# Interface substitutions in a minibinder against a Ferrimicrobium metallo-beta-lactamase domain protein

The starting design is an 82-residue helical minibinder, modelled with its first two helices lying against metallo-beta-lactamase domain-containing protein 1 from Ferrimicrobium. None of these binders has been made or assayed, so all structures and binding effects are predictions.

Target sequence: MEEGLQRFGVLGEQCLCLIVHVGTLEPGVTGTVLMLLEEDKVVVVDPGMVPSKETILGPMASIGIGPEKVTEVVLSHHHLDHTFHVALFERANVHDYHAIYRGDEWTSRPGEGYRISPNVKLLETPGHTQEEVSIAISTSDGLCVYTHLWWTEDGPLEDPYAPSADQLRSSRLRVLAMNPDWIIPGHGRPFRPQTRPVVV

Starting binder: SDAREVRELLNGLRRWLRRKLRREYRNSDSDDSFEEKDKKAAAAAGYIYIRFLFALYKLLEENAWNVSKDDVRELLMEVLNQ

This is the structural model for those sequences.
Amino acid sequence: MEEGLQRFGVLGEQCLCLIVHVGTLEPGVTGTVLMLLEEDKVVVVDPGMVPSKETILGPMASIGIGPEKVTEVVLSHHHLDHTFHVALFERANVHDYHAIYRGDEWTSRPGEGYRISPNVKLLETPGHTQEEVSIAISTSDGLCVYTHLWWTEDGPLEDPYAPSADQLRSSRLRVLAMNPDWIIPGHGRPFRPQTRPVVV
Amino acid sequence: SDAREVRELLNGLRRWLRRKLRREYRNSDSDDSFEEKDKKAAAAAGYIYIRFLFALYKLLEENAWNVSKDDVRELLMEVLNQ
């Protein structure tokens, strides 16, 4: 296997962002899975439907991190293809748009502006779904935004799941106005929005 | 397999839970506004959804991933009755 995970940044200089799995639409649909490391936080983003748990746990093990070390899980929205493997992380706080869940308790809080760690911030970005978050990730390699507003670098222009095309467009424009160096989409490779036209 | 039908069941679950809990919160004696009650219902629905995923994964692992749609429905009913 490719032993080096695609990554942005370095540990100790803002957030280290690791692509655990690059999402796909073909031949089967899989979602992007991230790991974010900053200070005492070990964050897994959208541990969803992938071929097997080893698709997530294997890459984590390659950098010496077992599931018991994960402190936080972020679920961008509640589609099964992004939530299914949350069960691997029994010790983690689970975050979504509405709340933080731990064990048999939960605490409601706004998603907008909530910081998982100093350089990992949630954004309320309704678009693909009405109650979804994107994640702004500041790294020494630049600003990355993990988002489902785009499935891949090619769009789609029209999202058949989006409750409102205007809302999707507005959220896309908001993210682009942040001048991210990288967009990490839900079902494709990271792309650089500043080097080519981006579907809005 | 039953995977497509399980996926469809789960994709509707959170919305159904949210509607159910919103009705219960609207009928409570709380001073919360409608918006606050809806947010609490959404968080509670998320909690139940996450608990169900933990239980489902355990069921799948315990049965070497050989479970039926009816097994999943029974599990869902057990979680909903807690």

Helix 2 supplies most of the interface. Its A43, Y47 and I50 rest on the target strands carrying V94, Y101 and W106, while its Y49 hydrogen bonds to target T83 and the backbone of H78. Farther along, binder L53, F54, Y57 and L60 cover the short target helix from T83 to L88. On helix 1, R7 and L10 meet target L80, R14 reaches target H78 and H98, and R18 forms a salt bridge with target E131.

Each mutant is made from, and compared with, the baseline, meaning the best design up to that point.

## A43→I/F54→R

Predicted binding by the A43→I/F54→R mutant surpasses that of the starting design. Isoleucine keeps alanine's backbone hydrogen bond to target Y101 and its contact with W106, and adds packing against H98, A99 and Y101. Arginine gives up much of phenylalanine's packing but stays on target A87 and hydrogen bonds to the F89 backbone.

Fuller coverage of the aromatic patch is a plausible source of the gain, although neither substitution is tried alone. Both enter the baseline.

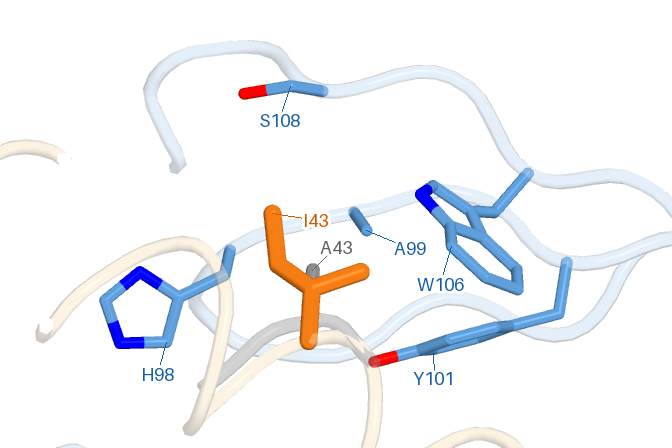
A43→I, with the old side chain in gray, the new one in orange, and target H98, A99, Y101, W106 and S108 in blue. In every panel, a dashed line is a polar contact in that particular model; the discussion ignores those that don't recur across predictions.

## Y57→Q

Under Y57→Q, the computed affinity moves downward. Tyrosine spreads across target F84, H85, A87 and L88, whereas glutamine reaches only A87. Binder R54 also loses its bond to the target backbone. The smaller, polar side chain probably leaves too much of the target helix uncovered in this design, and Y57 stays.

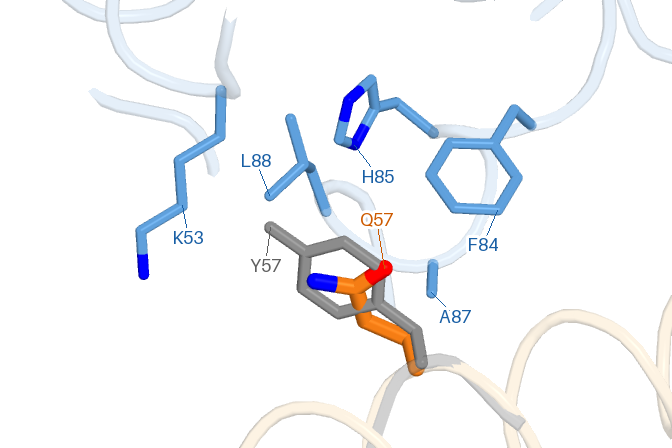
Y57→Q beside target K53, F84, H85, A87 and L88.

## Y57→E

For Y57→E, the prediction is that binding is down. Glutamate likewise retains only target A87, and it makes no salt bridge with nearby target K53. The hydrogen bond from binder R54 disappears again, and binder A42 leaves target H98. Similar losses with a neutral and a charged replacement point to the missing ring more than to charge. The baseline is unchanged.

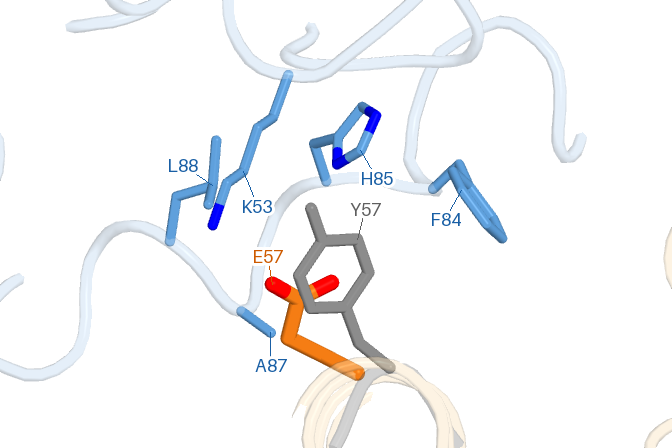
Y57→E with target K53, F84, H85, A87 and L88.

## I43→D

I43→D is predicted to be unfavorable for binding. Aspartate hydrogen bonds to target H98, W106 and S108, but loses the backbone bond to Y101 and all of isoleucine's packing except that on W106. Taking a carboxylate out of water is costly, and the new bonds apparently fail to repay that cost and the lost packing. I43 is retained.

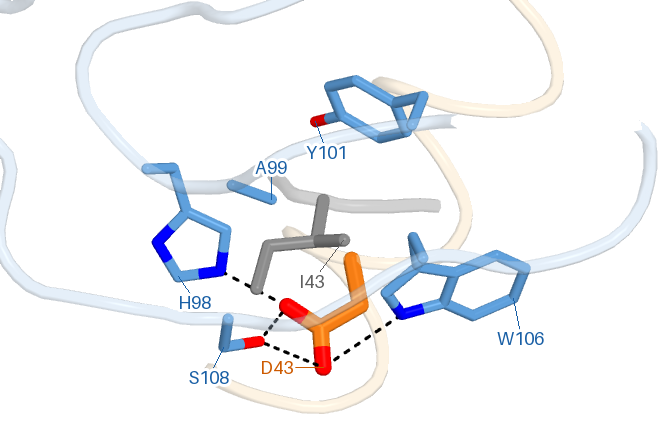
I43→D among target H98, A99, Y101, W106 and S108.

## Y49→L/R54→D

Modelled binding by the Y49→L/R54→D mutant trails far behind the baseline. The binder cannot be placed reliably on the target, so only the old contacts offer clues. Leucine lacks the ring and hydroxyl with which Y49 engages target H78 and T83. Aspartate cannot replace arginine as a donor to the target F89 backbone, and would bring negative charge near target E90. Either substitution or both could be responsible, and neither is kept.

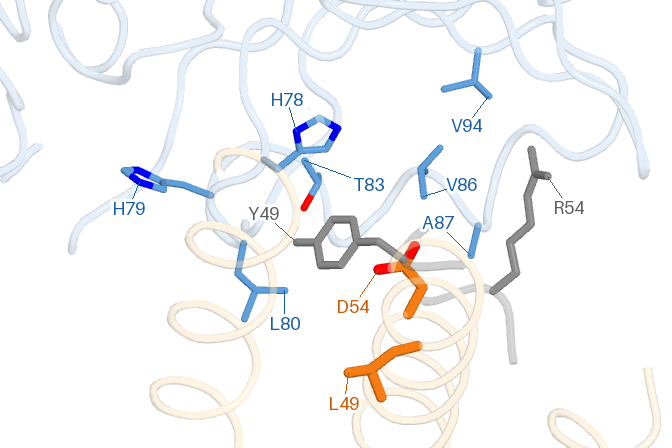
Y49→L/R54→D laid onto the baseline's pose, with target H78, H79, L80, T83, V86, A87 and V94.

## R14→F

With R14→F, the expected affinity moves upward. In the baseline, arginine lies against target H78, hydrogen bonds to it and pairs with target E131. Phenylalanine keeps only the packing on H78. Elsewhere, binder K39 settles against target H98, and binder D38 comes close to the like charge of target E131.

An aromatic ring may suit the histidine well enough to outweigh the lost polar bonds. F14 joins the baseline.

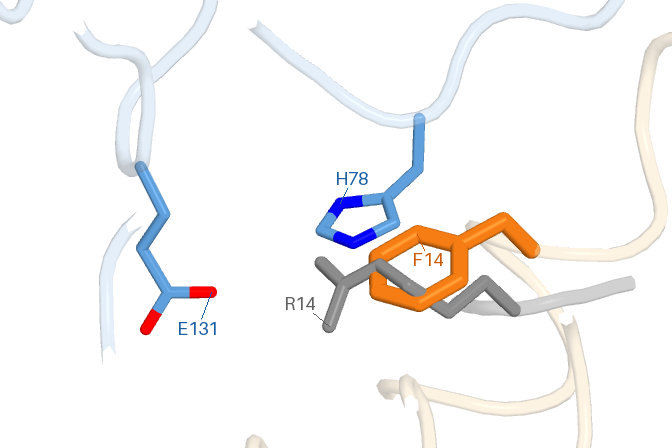
R14→F next to target H78 and E131.

## R54→K

The computed call for R54→K is that binding is flat. Lysine preserves the contact with target A87 but drops the hydrogen bond to the F89 backbone, which suggests that this bond contributes little. The baseline keeps arginine.

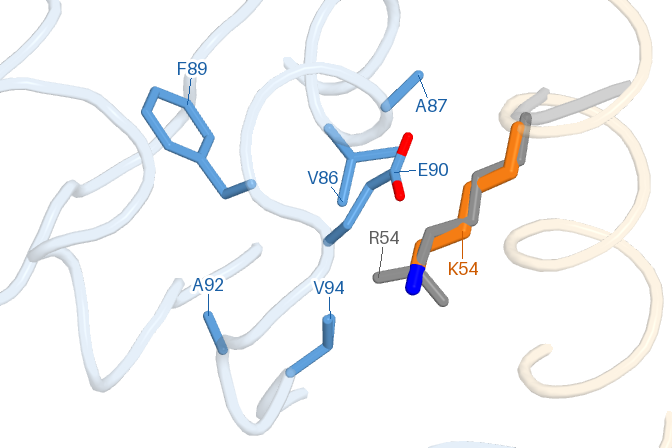
R54→K near target V86, A87, F89, E90, A92 and V94.

## L10→V

L10→V is favorable for predicted binding. Both side chains rest on target L80, and the differences appear around them. Binder R7 gains contact with target D81, while binder N11 meets target H79 and hydrogen bonds to the L80 backbone. On helix 2, Y49 and R54 lose their bonds to the target backbone, and I50 parts from target L75.

The shorter side chain may let helix 1 sit more snugly against the target loop. V10 is carried forward.

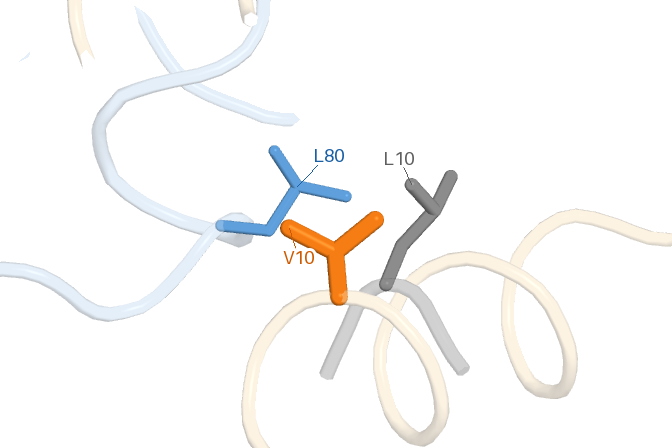
L10→V against target L80.

## F14→Y

Computed binding by the F14→Y mutant falls short of the baseline. The ring still lies on target H78, but the added hydroxyl finds no partner there. The contacts that binder R7 and N11 gained with V10 vanish, and the earlier helix 2 contacts return. This reversal, or the unpaired hydroxyl, may account for the decline. F14 stays.

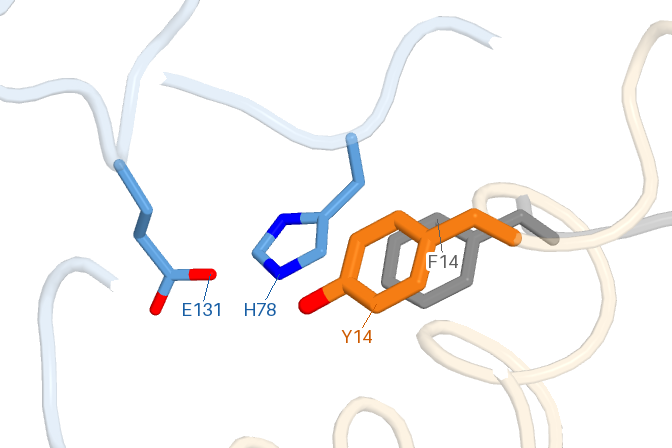
F14→Y beside target H78 and E131.

## F14→Y/K69→D

Under F14→Y/K69→D, the modelled affinity hardly moves. Here tyrosine adds a hydrogen bond to its packing on target H78, and the other helix 1 contacts survive. Binder position 69, on helix 3, has no lasting contact with the target as either residue. Tyrosine seems tolerable when it finds a bonding partner, but the contacts do not explain how the distant substitution would bring that about. The pair is not adopted.

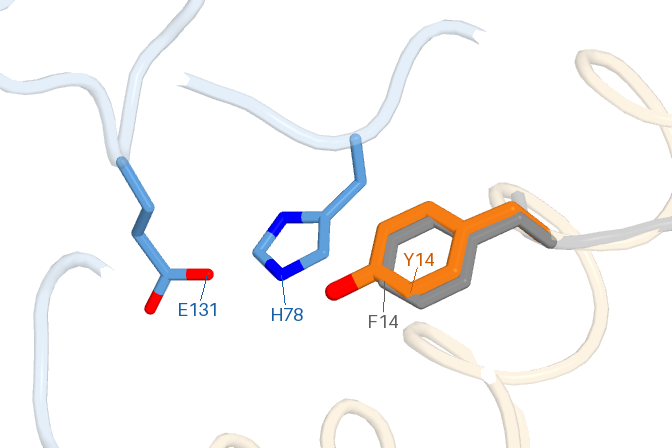
F14→Y in the F14→Y/K69→D mutant, with target H78 and E131.

## F14→Y/R18→L

For F14→Y/R18→L, predicted binding comes out flat. Tyrosine again hydrogen bonds to target H78. Leucine gives up R18's salt bridge and makes no stable contact, but binder R22 takes over the pairing with target E131, and binder D38 no longer sits near that glutamate. Such compensation could hide any cost of removing R18. The baseline stands.

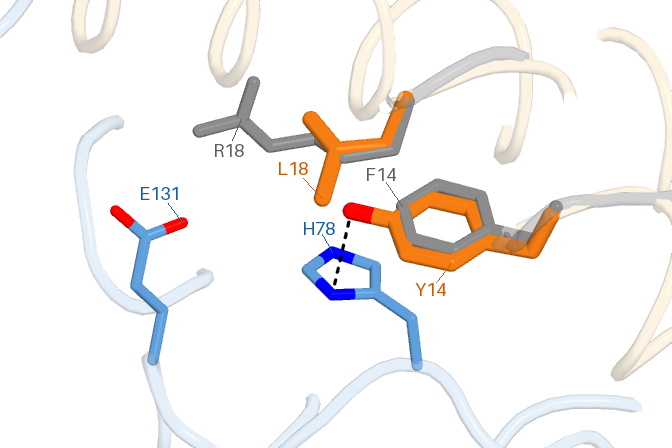
F14→Y/R18→L near target H78 and E131.

## L53→I

L53→I is expected to be neutral for binding. Isoleucine stays on target V86 and trades T83 for L80 and F84, while binder R54 regains its bond to the target F89 backbone. This largely nonpolar surface appears to accept either branching pattern. Leucine remains in the baseline.

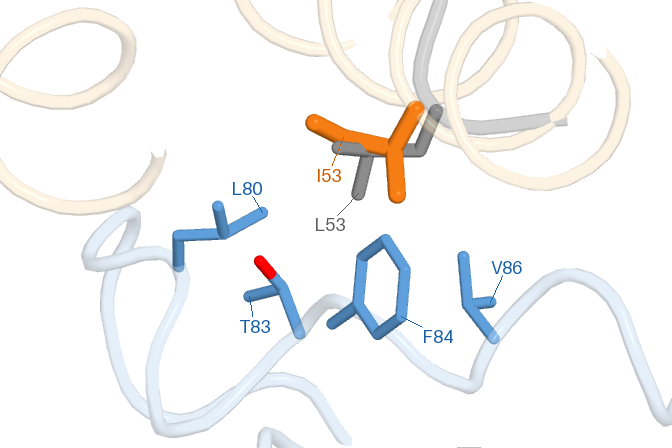
L53→I among target L80, T83, F84 and V86.

## Y47→S/R54→L

Predicted binding by the Y47→S/R54→L mutant resembles that of the baseline. Serine still touches target Y101 but loses tyrosine's packing on D104 and W106 and its hydrogen bond to D104. The salt bridge from binder R51 to target D104 goes too. Leucine, like arginine, rests on target A87, and binder L56 picks up target L80.

Either the contacts around target D104 matter little, or the other changes offset their loss. Neither substitution is carried forward.

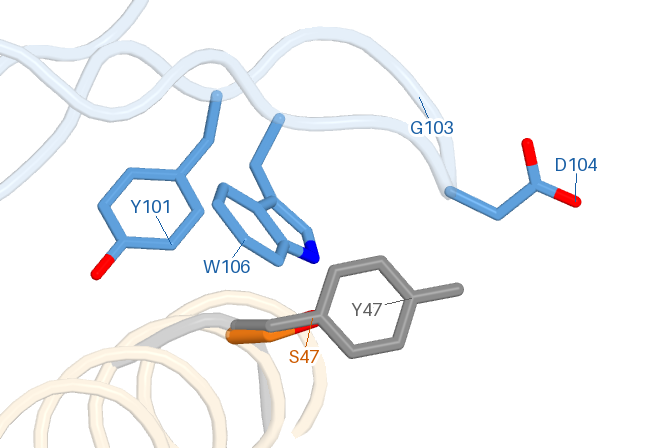
Y47→S beside target Y101, G103, D104 and W106.

## N11→D/R15→E

Under N11→D/R15→E, the computed affinity holds about steady. Aspartate has nearly the shape of asparagine and reproduces its contact with target H79 and its bond to the L80 backbone. Binder position 15 makes no consistent contact before or after. Binder R7 and W65 both leave target M49 without an evident penalty. This stretch of helix 1 seems to tolerate negative charge, and the baseline is unchanged.

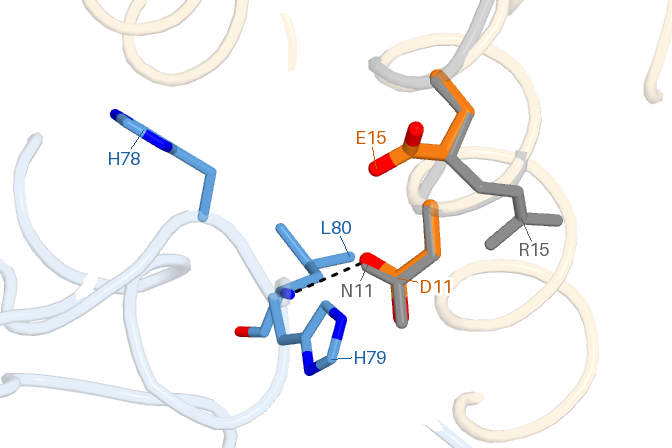
N11→D/R15→E with target H78, H79 and L80.

## L60→V

The prediction for L60→V is that binding is level. Valine still reaches target F84. Binder L56 and W65 gain contact with target L80, and binder E61 forms a salt bridge with target K53. A smaller hydrophobic residue appears sufficient, perhaps because its neighbors adjust, but L60 stays.

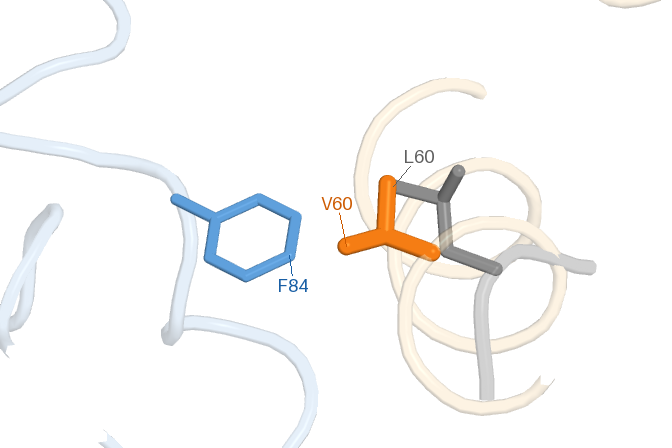
L60→V against target F84.

## R54→H

R54→H is neutral for modelled binding. Histidine lies against target A87 as arginine does, and binder L56 gains target L80. Together with the lysine mutant, this suggests that several side chains can supply the modest contact made here. R54 is retained.

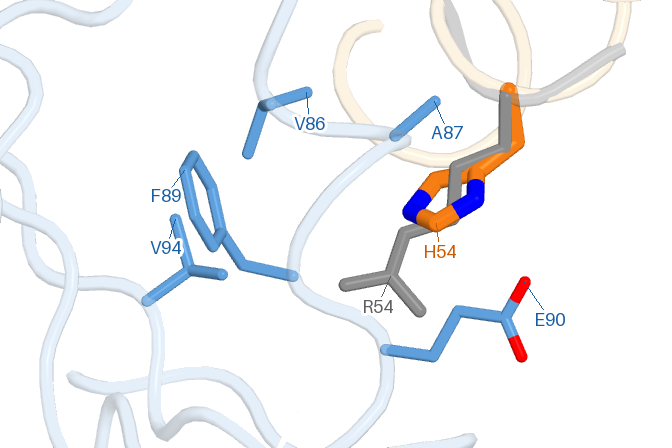
R54→H near target V86, A87, F89, E90 and V94.

## N11→I

Expected binding by the N11→I mutant is close to that of the baseline. Isoleucine keeps the contact with target H79, loses the bond to the L80 backbone and reaches target Y161, which also hydrogen bonds to binder E8. The exchange looks roughly even, and the baseline keeps N11.

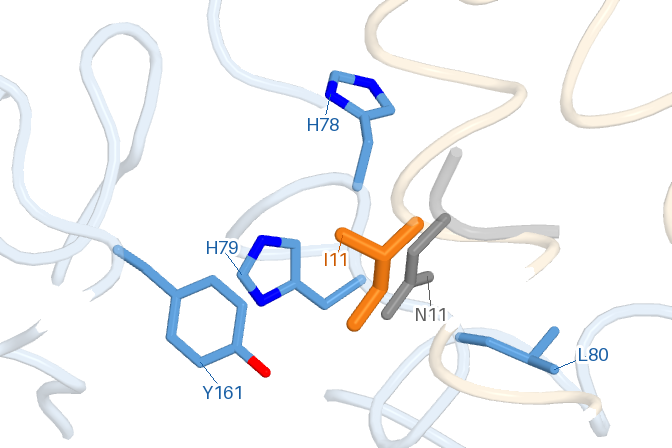
N11→I with target H78, H79, L80 and Y161.

## I50→V/Y57→Q

Under I50→V/Y57→Q, the predicted affinity stays about where it is. Isoleucine sits against target V94 and Y101, whereas valine only grazes them and L75. Glutamine loses target H85 and L88 but holds both F84 and A87.

Y57→Q alone lowers predicted binding on an earlier baseline, where it also loses target F84. Keeping that contact may soften the loss, but both the baseline and binder position 50 differ here, so the cause is unresolved. Neither substitution is adopted.

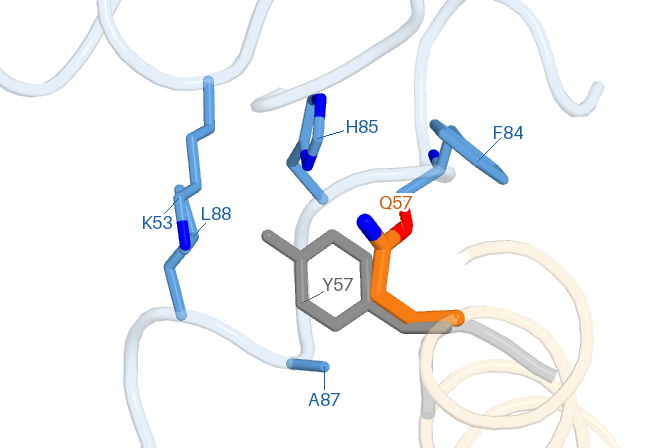
Y57→Q in the I50→V/Y57→Q mutant, with target K53, F84, H85, A87 and L88.

## L10→V/R14→F/A43→I/F54→R

The best design overall combines L10→V/R14→F/A43→I/F54→R. It is predicted to bind far better than the starting design, and its interface is modelled with confidence.

Final binder: SDAREVRELVNGLFRWLRRKLRREYRNSDSDDSFEEKDKKAAIAAGYIYIRFLRALYKLLEENAWNVSKDDVRELLMEVLNQ

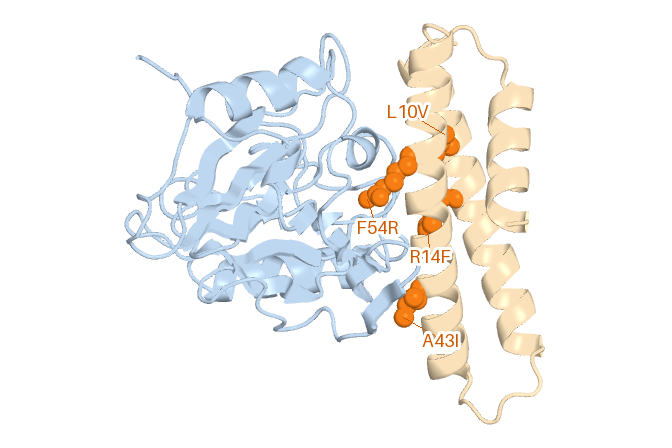
The final complex, with the target in pale blue, the binder in pale orange and the side chains that differ from the start as orange spheres.

## What this target wants from a binder

The predictions favor nonpolar and aromatic packing along helix 2. Binder position 43 does best with a branched hydrophobic residue, isoleucine, over target H98, A99, Y101 and W106. Tyrosine at binder position 57 gives the broadest cover of the short target helix among the residues tried, supported by aliphatic side chains at positions 53 and 60. Binder Y49, on target H78 and T83, is prudent to keep, although its contribution is never isolated.

On helix 1, the predictions favor phenylalanine at position 14 against target H78, and the compact valine at position 10 against target L80. Binder positions 11 and 54 accept varied chemistry, and serine at 47 is tolerated alongside leucine at 54.

The binder substitutions to avoid, on these predictions, are aspartate at 43, glutamate at 57 and especially Y49→L/R54→D. Glutamine at 57 and tyrosine at 14 are unfavorable alone and no better than neutral in combination. At both 14 and 43, a well-fitting nonpolar side chain is predicted to serve better than a charged one that makes more polar bonds.